# Designing a nanobody against cyanophage baseplate Pam3 plug gp18 domain-containing protein

The starting design is a 119-residue nanobody (VHH) modelled against the cyanophage baseplate Pam3 plug gp18 domain-containing protein of Salmonella enterica, or possibly one domain of it.

Starting design: ELQLVESGGGLVQAGGSLTVSCAASGDTLRIILMGWSRQAPGKERELVAEINIFGEIKYADTVKGRFTISRDNAKNTLYLQMNSLKPEDTAMYYCAALKTVRGIITEHWGQGTQVTVSG

Target: MMKIHEIPLTPDNQHFSIQLAGRNLILKLIFRDEAGWIMDISDEHSTIISGVPLIPGTDLLSQYPDINLGGKFQVVSDDDSREYPSQSNLGINSHLYFIED

The two are predicted to dock like this:
């Protein structure tokens, strides 16, 4: 059975620790003016990647094949798969998932 | 409340084909995974095939190459096309769905549809 996690978010700038695919990660979400919601990923030692936009419908890290977190991040909207997370709807109508390999 | 209703089961001769369907109704938001499991009399229920919200598919080794899972998102309907059927495919076929609500995963099952393959 495939293992899928919903990463519980709120429509607030936030950072927190989470265990995904056996790794302890730190996720940081910041809403930026024209760019929308931006995610930084780090572990306890260093930054893994920063400046990842939450774009619906794609593997968020598809352009970075050297990054291996044991899965992929994807964003889905409740109403329309193309709807970007707004400043007010992140975690409400727009959801971040991690799909384990 | 999410409801799952299977249909399309029946009697088929070995080597034949059959499609079973699962209609999802009610609260269908945030279904992240759907799949088919089967249970033969006196046996444990086993996963047959599953498809996630992103279209990624996994099959049991015993059905690879013979069965095809698909989903029509507009109809909220899951399909299992079964080809080259064998008597050992005889089972009650169950539709299952996982949905999330605020990070909590709930598991939902249909009542099943019987598939009987005569040799």

Numbering is sequential along each chain, with no antibody scheme. All structures and effects on binding are computed estimates, not measurements.

In the binder's CDR1, Leu29 and Arg30 meet target Asp78, Ile32 rests on target Ile4 and Tyr97, and Leu33 covers target Met1 and Met2. In CDR2, Glu50 and Asn52 also engage the target's N-terminus, Ile53 and Phe54 lie on its strands around Val76, and Glu56 pairs with its Lys72. In CDR3, Thr100 and the Gly103 backbone hydrogen-bond to target Glu6.

1. Would E107Q disrupt binding to the target? No, predicted binding looks undisturbed. Binder Glu107, in CDR3, only grazes target Met1, and glutamine does the same. The charge appears to matter little at this fringe of the interface, and the starting design remains the running best.

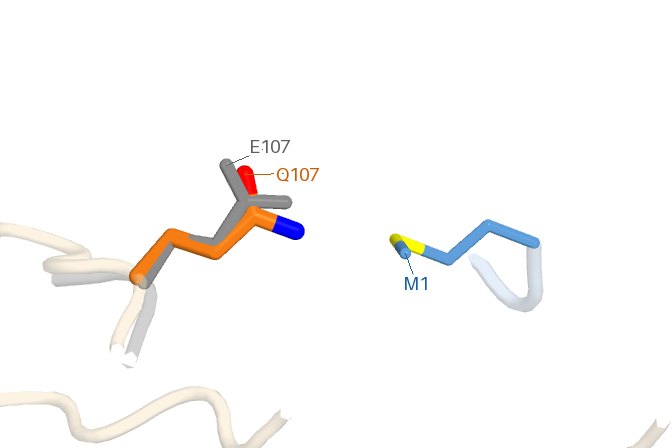
E107Q beside target Met1, with the old side chain in gray, the new one in orange and the target in blue. In every panel, a dashed line is a polar contact in that particular model; the description keeps to bonds found in a majority of the models.

2. What is the call on E56D with K58E: keep, cut, or indifferent? Cut; predicted binding worsens. In CDR2, the shorter Asp56 loses the salt bridge to target Lys72. Glu58 settles against target Met2, which Lys58 only brushed, while binder Leu33 loses that methionine. Either replacement could be responsible.

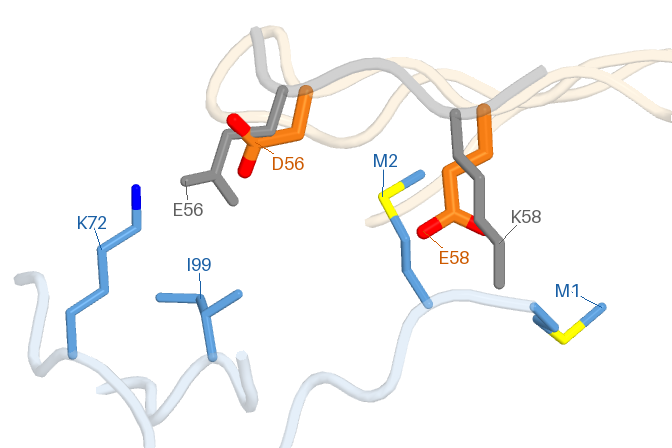
E56D and K58E with target Met1, Met2, Lys72 and Ile99.

3. Does the F54S variant bind the target less well than the running best? Yes, it is predicted to bind less well. Binder Phe54 spans target Gln74, Val76, Tyr97 and Ile99, whereas the serine variant cannot be placed reliably. A small polar side chain probably suits this largely nonpolar patch poorly, and Phe54 stays.

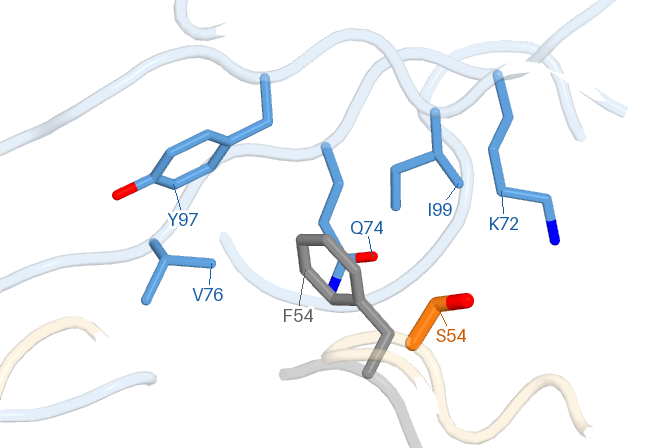
F54S with target Lys72, Gln74, Val76, Tyr97 and Ile99.

4. Is the variant with I53L and E56D affinity-enhancing, affinity-reducing, or neutral? Affinity-enhancing in the prediction, so it becomes the running best. Binder Leu53 keeps isoleucine's contact with target Val76 and adds Tyr97, while Asp56 this time holds the salt bridge to target Lys72. Leucine branches farther from the backbone and may fit the strands better, though this pair alone cannot assign the credit.

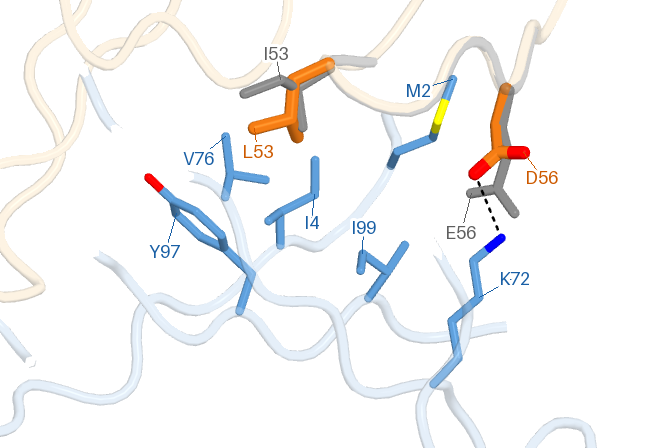
I53L and E56D with target Met2, Ile4, Lys72, Val76, Tyr97 and Ile99.

5. Where does the variant with F54M and D56L land relative to the running best? Far below it in predicted binding. Binder Met54 keeps target Gln74 and Ile99 and reaches Asp59, but gives up Val76 and Tyr97. Uncharged Leu56 cannot pair with target Lys72 and only skims Met2. Altered packing and the missing salt bridge may both contribute.

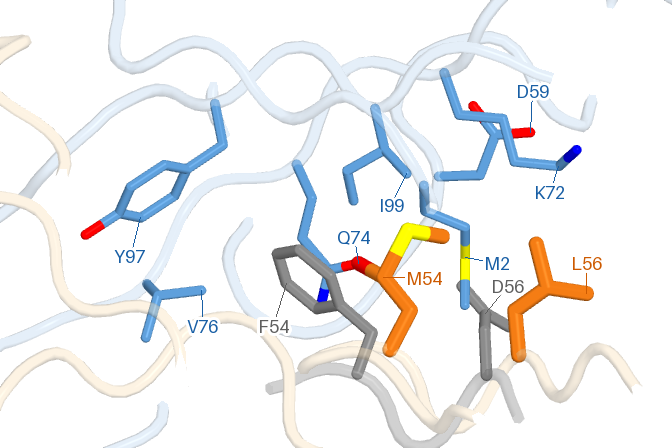
F54M and D56L with target Met2, Asp59, Lys72, Gln74, Val76, Tyr97 and Ile99.

6. Would K58E alone disrupt binding to the target? Yes, modelled binding is severely disrupted. Glu58 again presses against target Met2, which lysine hardly reached, and binder Leu33 again loses it. An extra negative charge may unsettle the fit at the target's N-terminus, where binder Glu50 already sits. A new contact is not necessarily a gain.

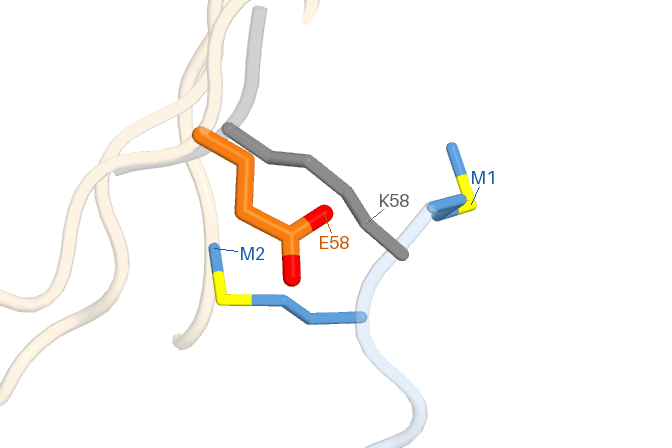
K58E with target Met1 and Met2.

7. Keep, cut, or indifferent: what is the call on T100S? Keep; predicted binding improves, and this becomes the running best. Binder Thr100 hydrogen-bonds to target Glu6 and rests against Glu6 and Tyr97. Serine retains the bond without that packing. The hydroxyl seems to be the useful part, and dropping the methyl group may let CDR3 settle more comfortably.

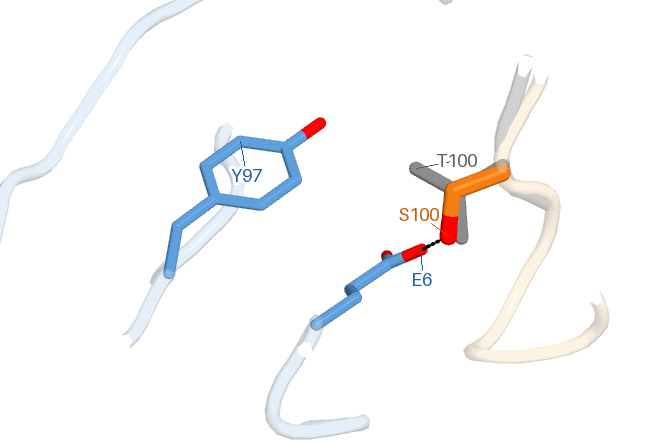
T100S with target Glu6 and Tyr97.

8. Does the S100F variant bind less well than the running best? Yes, far less well by prediction. Phenylalanine removes the hydroxyl that bonds to target Glu6, and no dependable arrangement of the complex emerges. A bulky ring is plausibly hard to house at a site that favors serine even over threonine.

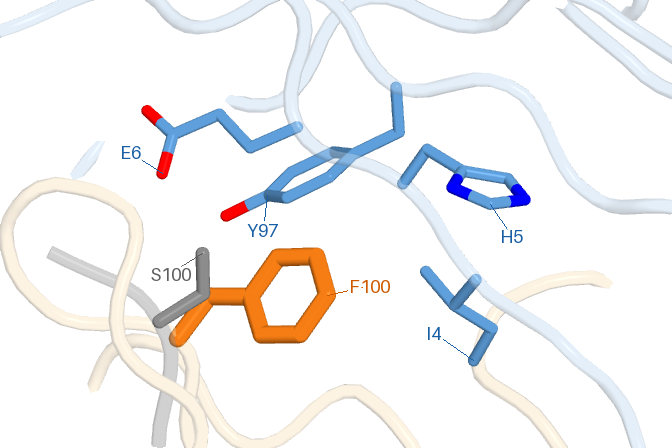
S100F with target Ile4, His5, Glu6 and Tyr97.

9. Should N52A be classed as affinity-enhancing, affinity-reducing, or neutral? Strongly affinity-reducing, as computed. Binder Asn52 fits against target Met2 and Ile4, which alanine scarcely reaches. Binder Leu53 regains target Val76, a contact absent from the running best, but binder Arg102 loses a backbone hydrogen bond to target Glu6. Asn52 may therefore both fill space and steady the wider interface.

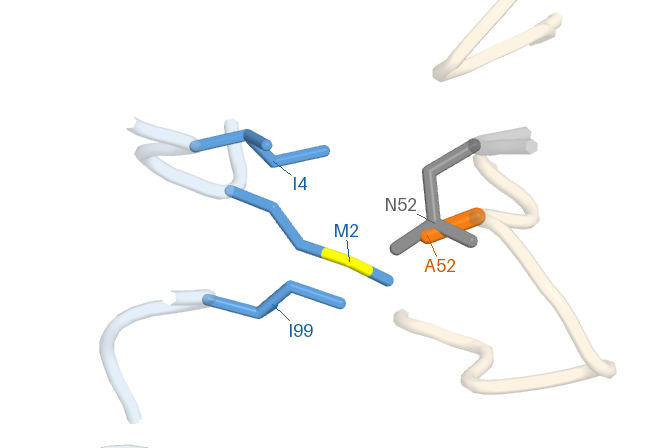
N52A with target Met2, Ile4 and Ile99.

10. Where does the G103K variant land relative to the running best? Below it in modelled binding. Lysine lies along target Glu6 and Pro8 and hydrogen-bonds to the Gly91 backbone. However, the backbone bonds from binder positions 102 and 103 to target Glu6 disappear, as do the contacts of binder Leu47 with target Met1 and binder Asn52 with target Ile4. Glycine probably permits a loop shape worth more than lysine's new contacts.

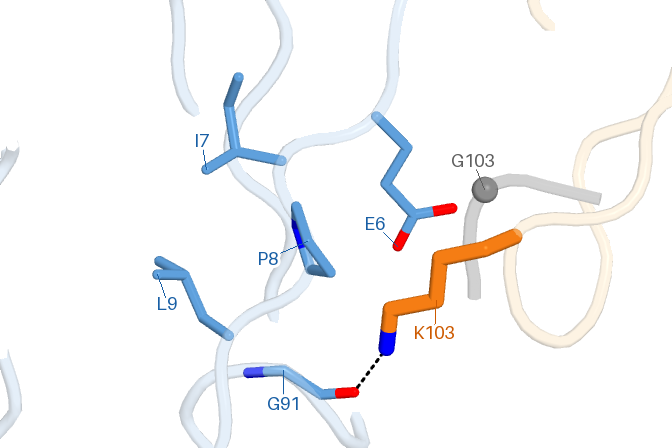
G103K with target Glu6, Ile7, Pro8, Leu9 and Gly91.

11. Would F54L disrupt binding to the target? Yes, binding is predicted to weaken. Binder Leu54 keeps target Gln74 and Ile99 but loses Val76 and Tyr97, with no gain elsewhere. Being hydrophobic is apparently not enough here when the lost packing goes unreplaced.

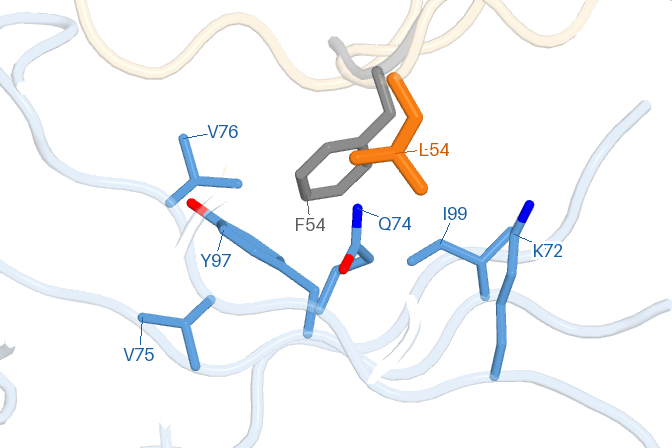
F54L with target Lys72, Gln74, Val75, Val76, Tyr97 and Ile99.

12. What is the call on K58E with R102N: keep, cut, or indifferent? Cut; computed binding worsens greatly. Binder Asn102 preserves arginine's backbone bond to target Glu6. Glu58 gains packing against target Met2 and hydrogen bonds to the Met1 and Met2 backbone, and binder Leu53 picks up target Val76, yet binder Leu33 loses target Met1. K58E is the likelier culprit, given its effect alone, but R102N is not cleared.

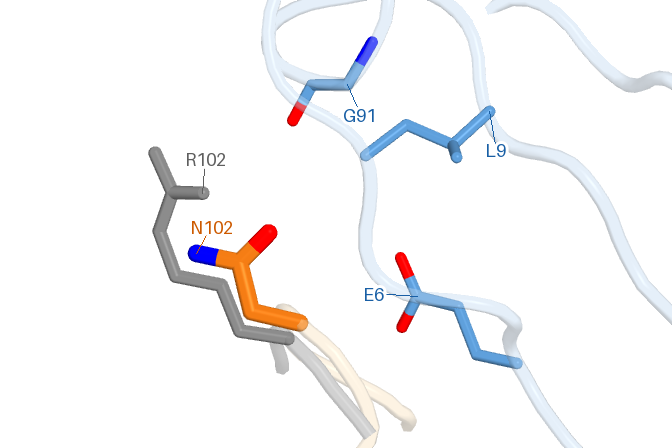
R102N with target Glu6, Leu9 and Gly91.

13. Does the variant with K58I and S100H bind less well than the running best? Yes, it is expected to bind far less well. Binder Lys58 only brushes the target's N-terminus and Ser100 bonds to its Glu6, but the variant's placement is too uncertain to show what replaces these contacts. Crowding by histidine would agree with S100F, although Ile58 may also do harm.

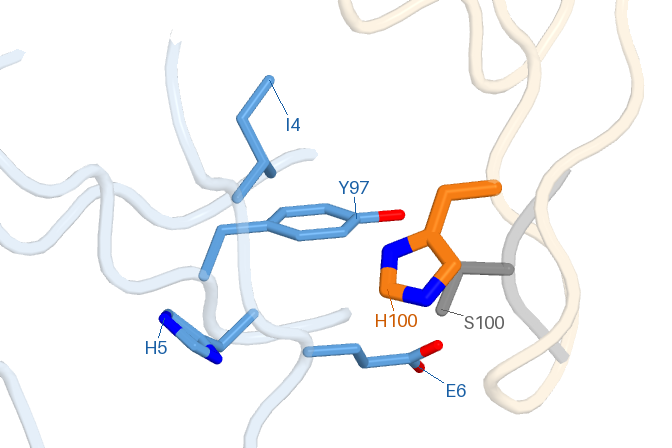
S100H with target Ile4, His5, Glu6 and Tyr97.

14. Is the R30S variant affinity-enhancing, affinity-reducing, or neutral? Sharply affinity-reducing in the prediction. In the running best, binder Arg30 lies against target Asp78 and His95, forming a salt bridge with Asp78 and hydrogen bonds to His95 and the Ile92 backbone. Serine makes no lasting contact, and binder Leu29 loses target Asp78 too. Arginine's length and charged tip appear to anchor this end of CDR1.

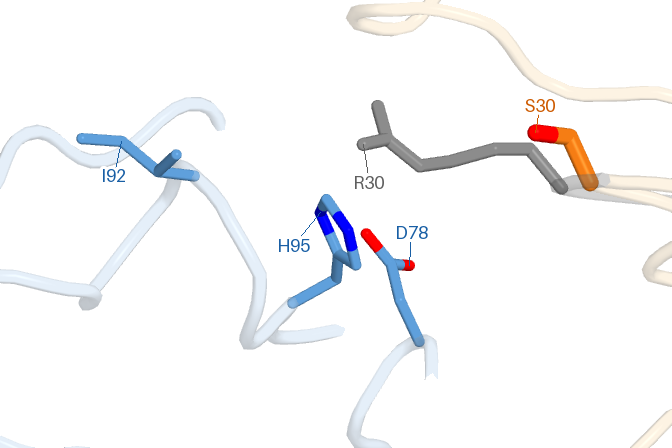
R30S with target Asp78, Ile92 and His95.

15. Where does the variant with F54Y and R102F land relative to the running best? Far below it in predicted binding. Tyrosine adds a hydroxyl to the ring lying on the target's strands, and phenylalanine replaces an arginine whose backbone bonds to target Glu6. No trustworthy binding geometry results, so the contacts cannot show which replacement is at fault.

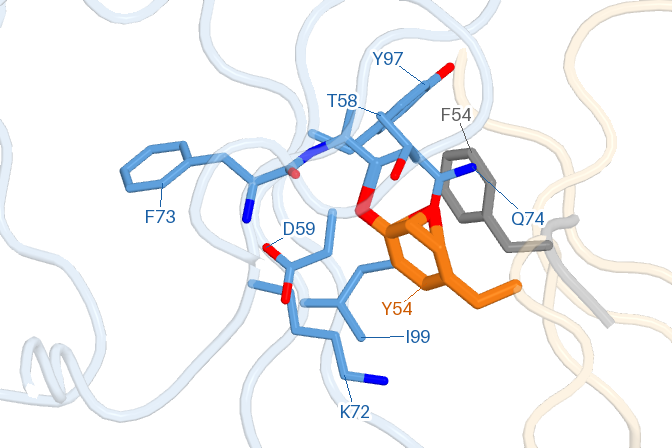
F54Y with target Thr58, Asp59, Lys72, Phe73, Gln74, Tyr97 and Ile99.

16. Would I32V with L33N disrupt binding to the target? Yes, predicted binding falls steeply. In CDR1, Val32 retains target Ile4 and Tyr97, but polar Asn33 hardly engages target Met1 and Met2, which leucine covered. Binder Phe54 also loses target Val76. Lost nonpolar cover for the methionines is the likelier cause, though neither replacement is tested alone.

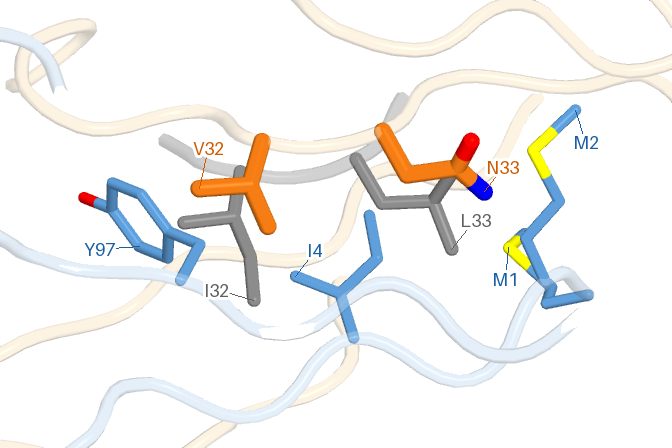
I32V and L33N with target Met1, Met2, Ile4 and Tyr97.

17. Keep, cut, or indifferent: what is the call on D56E? Indifferent; modelled binding is about flat, and Asp56 stays. Glutamate keeps the salt bridge to target Lys72, although it gives up target Met2 and binder Leu29 loses target Asp78. Either acid seems to serve, which suggests that I53L supplied the gain in variant 4.

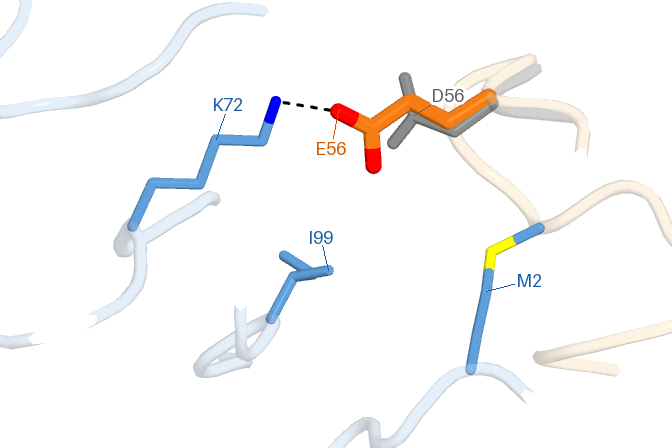
D56E with target Met2, Lys72 and Ile99.

18. Does the variant with L53I and D56M bind less well than the running best? Yes, less well by prediction. Binder Ile53 touches target Val76 in place of Tyr97, and Met56 lies against target Met2 and Lys72 without a salt bridge. Both losses could matter, and their shares cannot be separated.

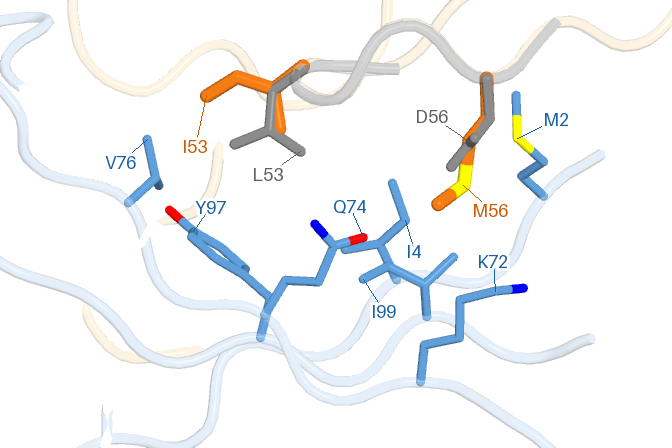
L53I and D56M with target Met2, Ile4, Lys72, Gln74, Val76, Tyr97 and Ile99.

19. Should F54V be classed as affinity-enhancing, affinity-reducing, or neutral? Affinity-enhancing, as computed, and it becomes the running best. Like leucine, Val54 keeps target Gln74 and Ile99 and gives up Val76 and Tyr97, so its own contacts do not explain the gain. This time, however, binder Leu53 adds target Ile4 and Val76. Compact valine may give its neighbor room to settle while offering nonpolar surface that serine lacks.

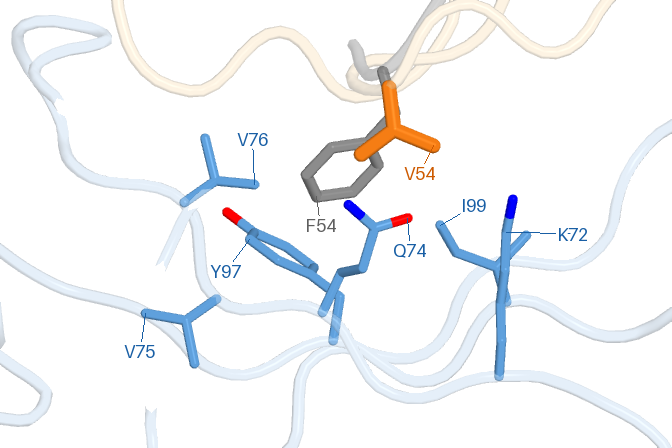
F54V with target Lys72, Gln74, Val75, Val76, Tyr97 and Ile99.

The best design overall carries I53L, F54V, E56D and T100S. It is predicted to bind far better than the starting design, and its interface is modelled with confidence.

Final design: ELQLVESGGGLVQAGGSLTVSCAASGDTLRIILMGWSRQAPGKERELVAEINLVGDIKYADTVKGRFTISRDNAKNTLYLQMNSLKPEDTAMYYCAALKSVRGIITEHWGQGTQVTVSG

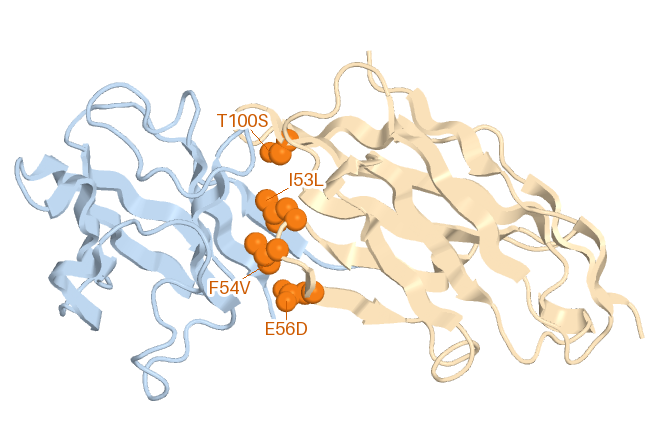
The final complex, with the target in pale blue, the binder in pale orange and the I53L, F54V, E56D and T100S side chains as orange spheres.

The predictions favor a closely fitted nonpolar center. Binder Leu53 and Val54 together cover target Ile4, Gln74, Val76, Tyr97 and Ile99, with binder Ile32 alongside. At the target's N-terminal methionines, the favored arrangement keeps the binder's nonpolar Leu33 together with Glu50 and Asn52.

Around that center, they favor polar anchors on the binder: arginine at 30 for target Asp78, Ile92 and His95, either acid at 56 for target Lys72, and a small hydroxyl side chain at 100, preferably serine, for target Glu6. The backbones of binder Arg102 and Gly103 also hold that glutamate, while position 107 accepts glutamate or glutamine.

The predictions disfavor shrinking binder Arg30 or Asn52, adding bulk at 100 or 103, and putting glutamate at 58 or serine or leucine at 54. Methionine or tyrosine at 54, asparagine at 33 and nonpolar residues at 56 are also suspect, though each appears only alongside another replacement. Above all, they disfavor new contacts that come at the cost of the binder's hold on target Glu6 or of Leu33's fit against the target's methionines.